# Editing a minibinder against SPT4 homolog 1

The target is transcription elongation factor SPT4 homolog 1, from Streptophyta.

Target sequence: MGEAPAQIPTSFGHELRACLRCRLVKTYDQFRDSGCENCPFFKIEDDHERIVDVTTPNFNGIISMMDPRRSWAARWLRIGKFAPGCYTLAVSEALPEEMQFICQQARVQYVPPKRI

Starting minibinder: GKKISLKKILKYFRELRYKKVNAIIWNPKRPNIVYVEFYLPDYDATVLVRYDVNEEEYEYEILEENEDLDKEEVIEEAKYLIDEIVEELVEED

All structures and binding outcomes here are computational predictions, and none has been measured.

## Trial 1

Four edits come together: I to V at position 9, F to E at 13, R to H at 14 and I to A at 24. The variant ranks worse than the parent sequence and is dropped. Binder F13 lies against target I8, M65, M66, P84 and G85, whereas E13 keeps only M66. H14 loses the arginine's hydrogen bond to the target's P9 backbone, and A24 no longer reaches target M66. Putting a charge on a largely nonpolar patch may hurt, but the edits cannot be separated.

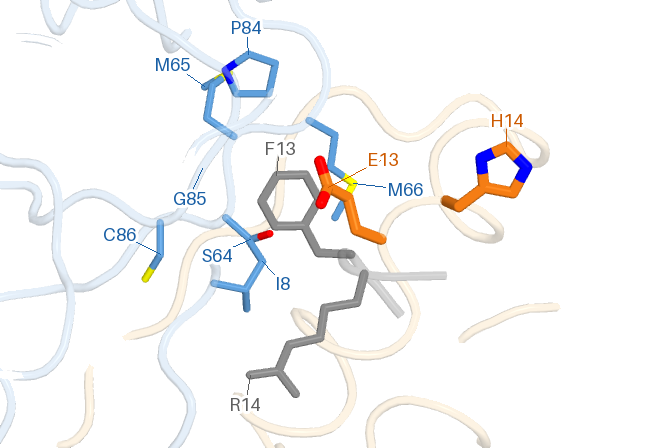
F to E at 13 and R to H at 14 near target I8, M65 and M66, with old side chains gray, new ones orange and target residues blue. Only one of the repeated predictions is pictured each time, with dashes for its possible hydrogen bonds; only those that persist from model to model count as bonds in the text.

## Trial 2

With L to K at position 63, in the binder's fourth strand, the design is predicted to bind more tightly and becomes the parent sequence. Both side chains rest against target W72. Lysine can lay its methylene groups along an indole while keeping its charge solvated, though the contacts do not clearly explain the gain.

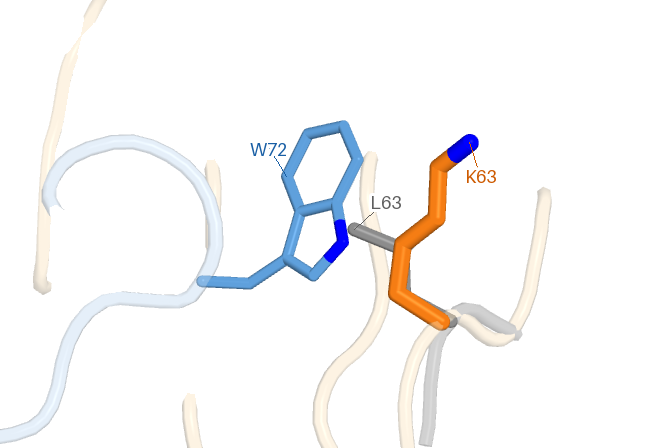
L to K at 63 beside target W72.

## Trial 3

The edits are K to V at position 7, L to F at 10, I to N at 24 and K to G at 29. This design scores far below the parent sequence and is discarded. The strand pairing shifts: binder residue 24 gives up its backbone hydrogen bond to target S64, I25 takes it over, and N24 bonds to target M66, D67 and S71. Binder N22 loses its backbone bonds to M66 and D67. That slipped register is a plausible cause.

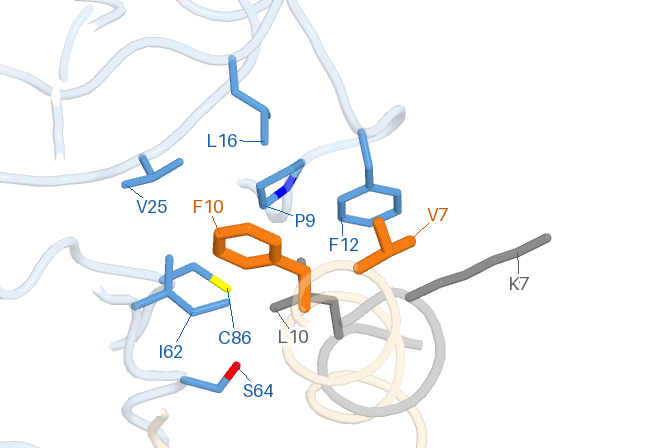
L to F at 10 and K to V at 7, with target P9, F12, L16 and I62.

## Trial 4

Changing L to Q at position 6, I to E at 9, K to Y at 29 and E to Y at 64 gives a design expected to be a much weaker binder, so the parent sequence stays. E9 gains a hydrogen bond to target S64, but Q6 loses the leucine's contact with target I62. Y64 forfeits the glutamate's salt bridge to target R75 and its contact with W72. One new polar bond apparently cannot offset these losses.

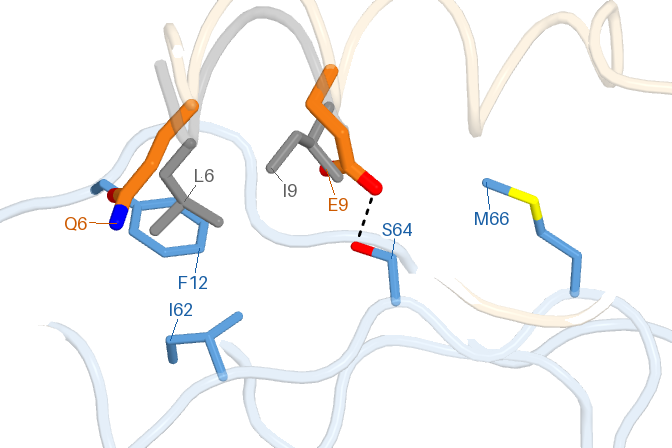
L to Q at 6 and I to E at 9, near target F12, I62 and S64.

## Trial 5

On its own, L to F at position 10 ranks level with the parent sequence and is not kept. From the binder's first helix, either residue meets target I8, P9, F12 and C86. This nonpolar site seems to accommodate the ring without rewarding it, so phenylalanine alone is unlikely to account for trial 3.

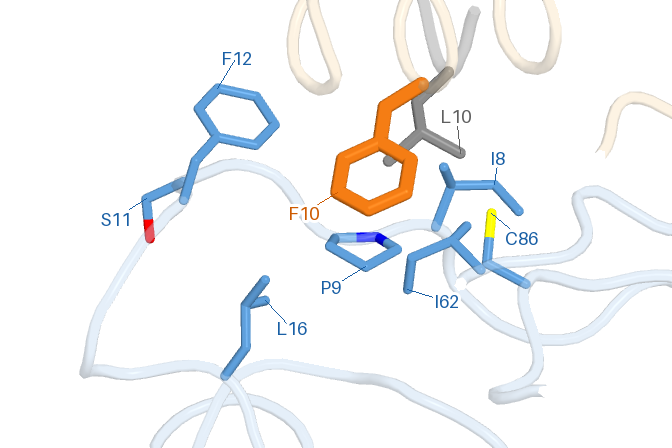
L to F at 10 among target I8, P9, F12 and C86.

## Trial 6

Here L to F at position 10 is joined by F to Y at 13, R to K at 17 and N to W at 22. The combination scores above the parent sequence, and all four edits carry forward. Y13 adds a hydrogen bond to the target's G85 backbone. W22 spreads over target D67, R70 and S71, keeping the backbone bond to M66 but not to D67. K17 loses the arginine's salt bridge to target D67. The added contacts may outweigh the losses, but no single edit can be credited.

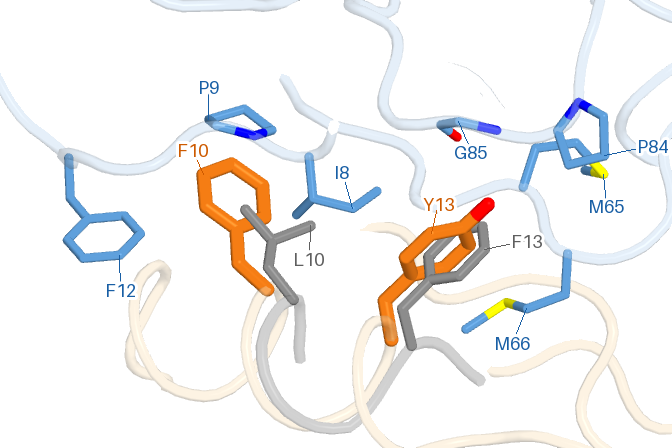
F to Y at 13 and L to F at 10, with target I8, F12, M66 and G85.

## Trial 7

Replacing F with M at position 10 leaves predicted binding about the same, and F10 stays. Methionine keeps target F12 and C86 while trading I8 and P9 for L16 and I62. The site appears to need hydrophobic bulk more than a particular shape.

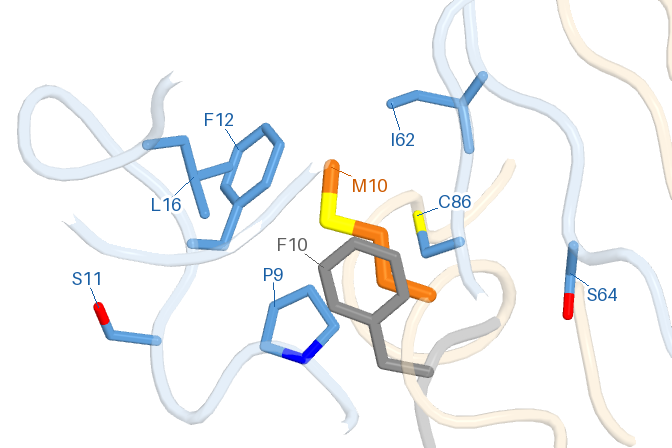
F to M at 10, near target F12, L16, I62 and C86.

## Trial 8

This trial changes I to L at position 25, W to Y at 26, K to A at 29 and E to F at 64. It ranks far worse, leaving the parent sequence in place. L25 keeps target I63 but loses L89, and F64 cannot form the salt bridge to target R75. Y26 preserves the backbone bond to target I62. These modest differences do not explain so large a drop.

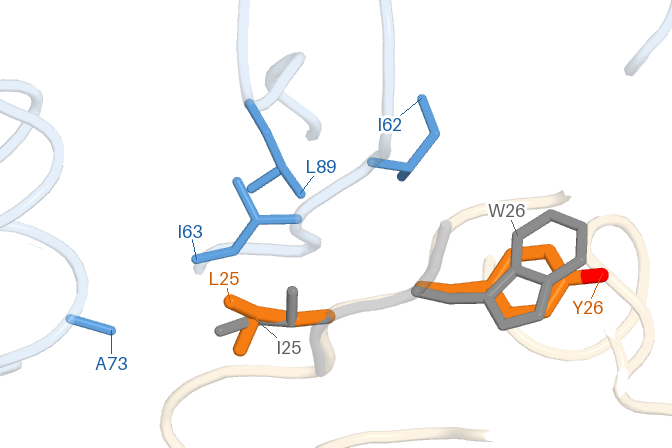
I to L at 25 and W to Y at 26, with target I62, I63 and L89.

## Trial 9

A charge reversal, K to E at position 29, scores on a par with the parent sequence and is set aside. Either version of this binder loop residue only grazes target N60, which probably explains why its charge matters little.

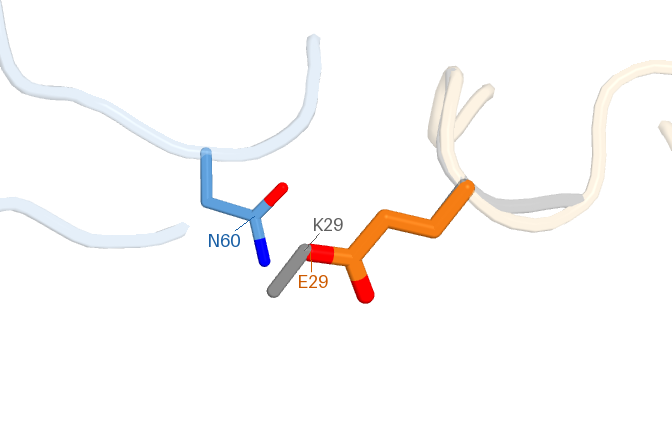
K to E at 29 near target N60.

## Trial 10

With F to D at position 10, Y to K at 12, R to V at 14 and I to V at 24, the design is predicted to bind far more weakly and is dropped. D10 loses target P9 and C86 and brings a carboxylate, costly to desolvate, up against I8 and F12. V14 loses the hydrogen bond to the target's P9 backbone, and V24 falls short of target M66. The aspartate is a natural suspect, though it is not tested alone.

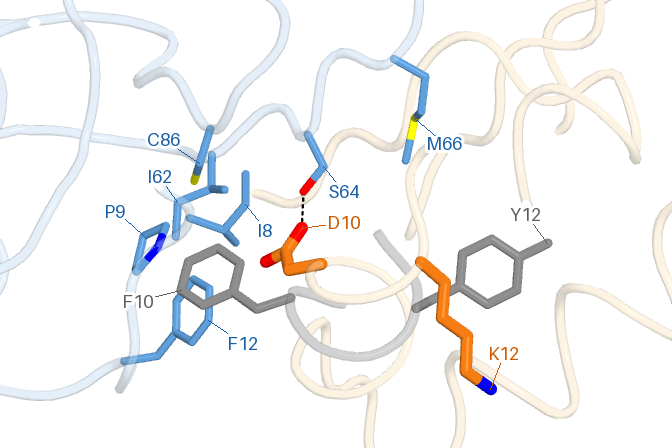
F to D at 10 and Y to K at 12, with target I8, F12 and M66.

## Trial 11

The single edit Y to T at position 13 is expected to make a stronger binder, and it enters the parent sequence. Threonine gives up target M66 and G85, but retains I8, reaches C86 and hydrogen-bonds to S64. Binder L6 now meets target F12, and binder F10 meets target L16. The smaller side chain may let the helix settle more snugly while supplying a partner for the serine.

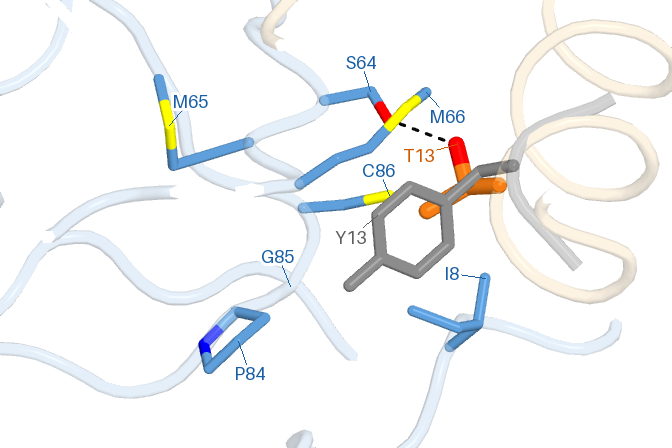
Y to T at 13 among target I8, S64, G85 and C86.

## Trial 12

Swapping L for F at position 16, in a binder loop, leaves the ranking essentially unchanged, and L16 remains. Both residues lean on target M66, and the larger ring finds no additional partner.

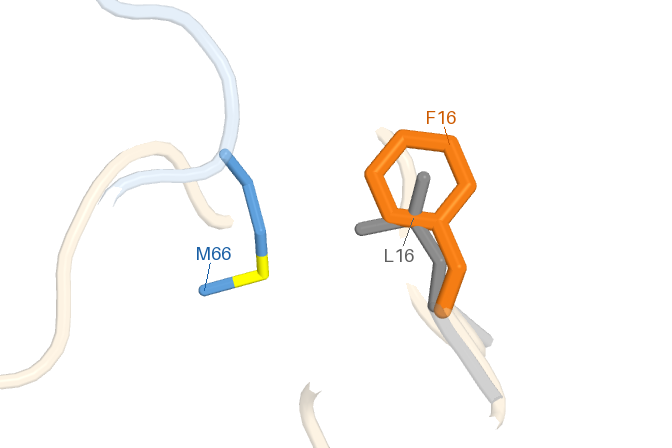
L to F at 16 beside target M66.

## Trial 13

With E to K at position 64, the design scores about the same and is not adopted. In this parent sequence the glutamate no longer holds its salt bridge to target R75, and lysine makes no lasting contact either. There seems to be little here for a charge reversal to disturb.

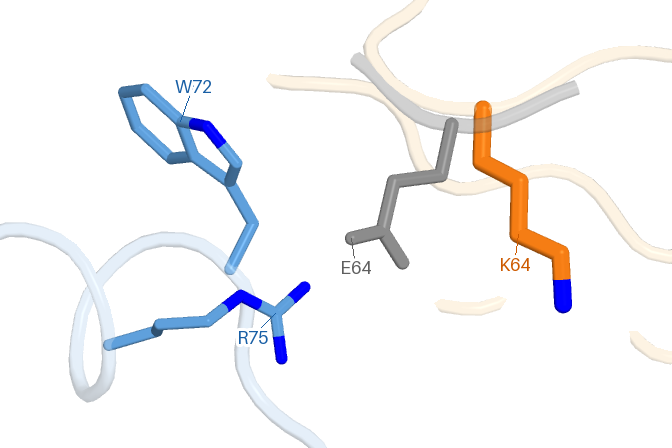
E to K at 64 near target W72 and R75.

## Trial 14

Tried alone, I to L at position 25 ranks alongside the parent sequence, which keeps its isoleucine. Leucine again holds target I63 and loses L89. That contact looks dispensable here, suggesting that this edit was not the sole cause of the drop in trial 8.

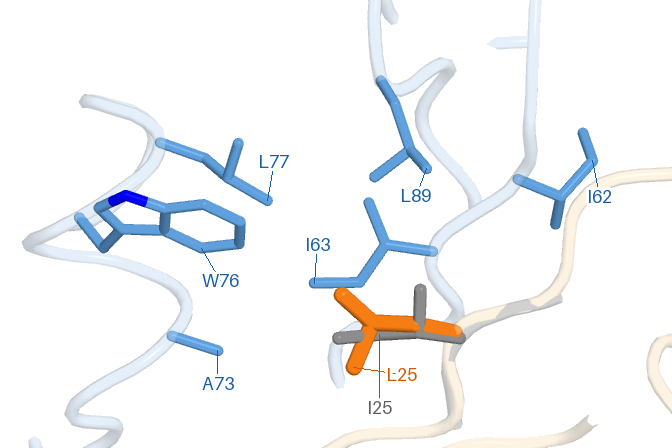
I to L at 25, with target I63 and L89.

## Trial 15

The edits are F to L at position 10, Y to F at 12, W to N at 22 and K to L at 63. Predicted binding is comparable, and the parent sequence stands. N22 regains the backbone bond to target D67, and L10 loses target L16. Binder residues 12 and 63 still meet target M66 and W72, respectively. Three of these edits restore starting residues, so with T13 present those earlier changes appear unnecessary as a group.

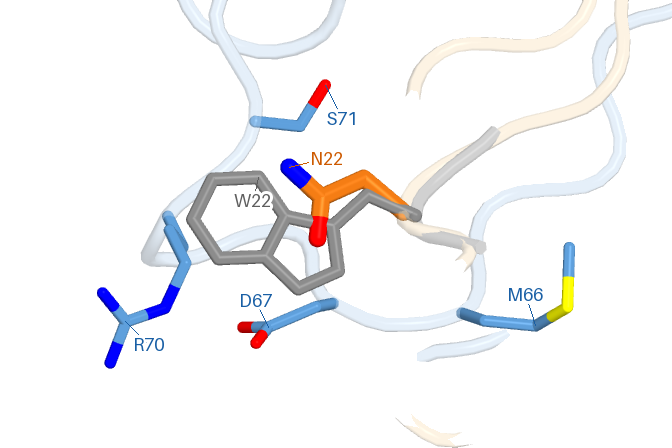
W to N at 22, with target M66, D67, R70 and S71.

## Trial 16

Changing P to T at position 28 scores much like the parent sequence and is not retained. Proline only brushes target G61, while threonine hydrogen-bonds to N60. A bond between loops may gain little over bonds to water, and removing proline may loosen the binder's loop.

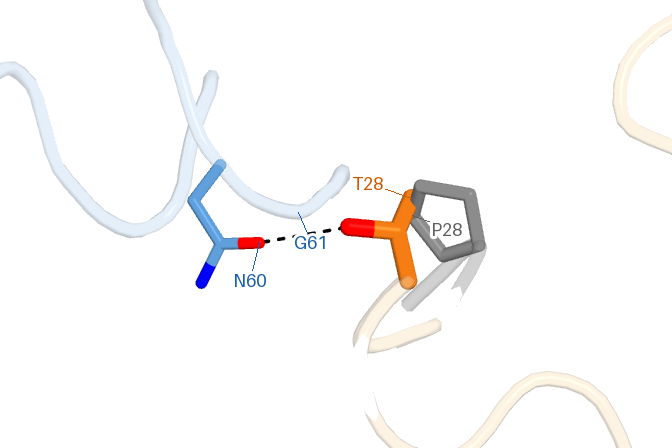
P to T at 28 beside target N60 and G61.

## What the target asks of a binder

The best design is the one from trial 11, which ranks far better than the start and has a confidently predicted interface. It carries F10, T13, K17, W22 and K63.

Final sequence: GKKISLKKIFKYTRELKYKKVWAIIWNPKRPNIVYVEFYLPDYDATVLVRYDVNEEEYEYEIKEENEDLDKEEVIEEAKYLIDEIVEELVEED

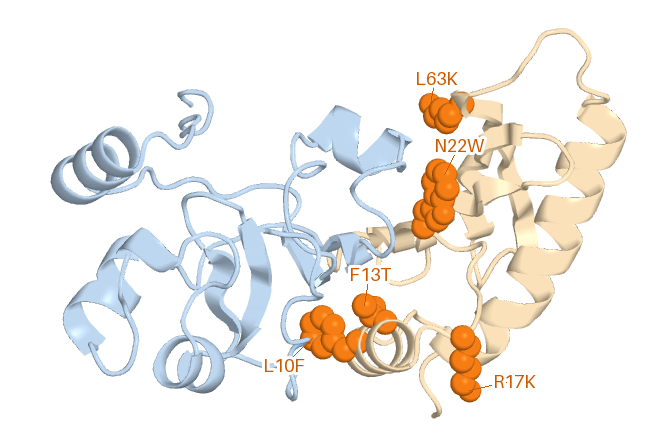
The final complex, with the target pale blue, the binder pale orange and side chains that differ from the start as orange spheres.

The predictions favor a binder strand paired with the target's, through backbone bonds from binder 22, 24 and 26 to target M66, S64 and I62. Binder I24 also covers target M66, and either I or L at 25 covers I63.

On the binder's first helix, they favor L, F or M at position 10, facing the nonpolar patch around target F12 and C86, with L6 alongside. The clearest preference is at 13, where a small threonine bonding to target S64 outranks tyrosine. Binder R14 holds the target's P9 backbone. Farther along, binder E37, never edited, bonds to target S71 and the W72 and A73 backbone, while binder 63 rests on W72, with lysine's advantage over leucine apparently depending on context.

The changes to avoid are acids at 10 or 13, glutamine at 6, and loss of R14, I24 or the strand register, though all this evidence comes from combined edits. Extra bulk at 16, a hydrogen bond at 28 and charge reversals at 29 or 64 bring no predicted benefit.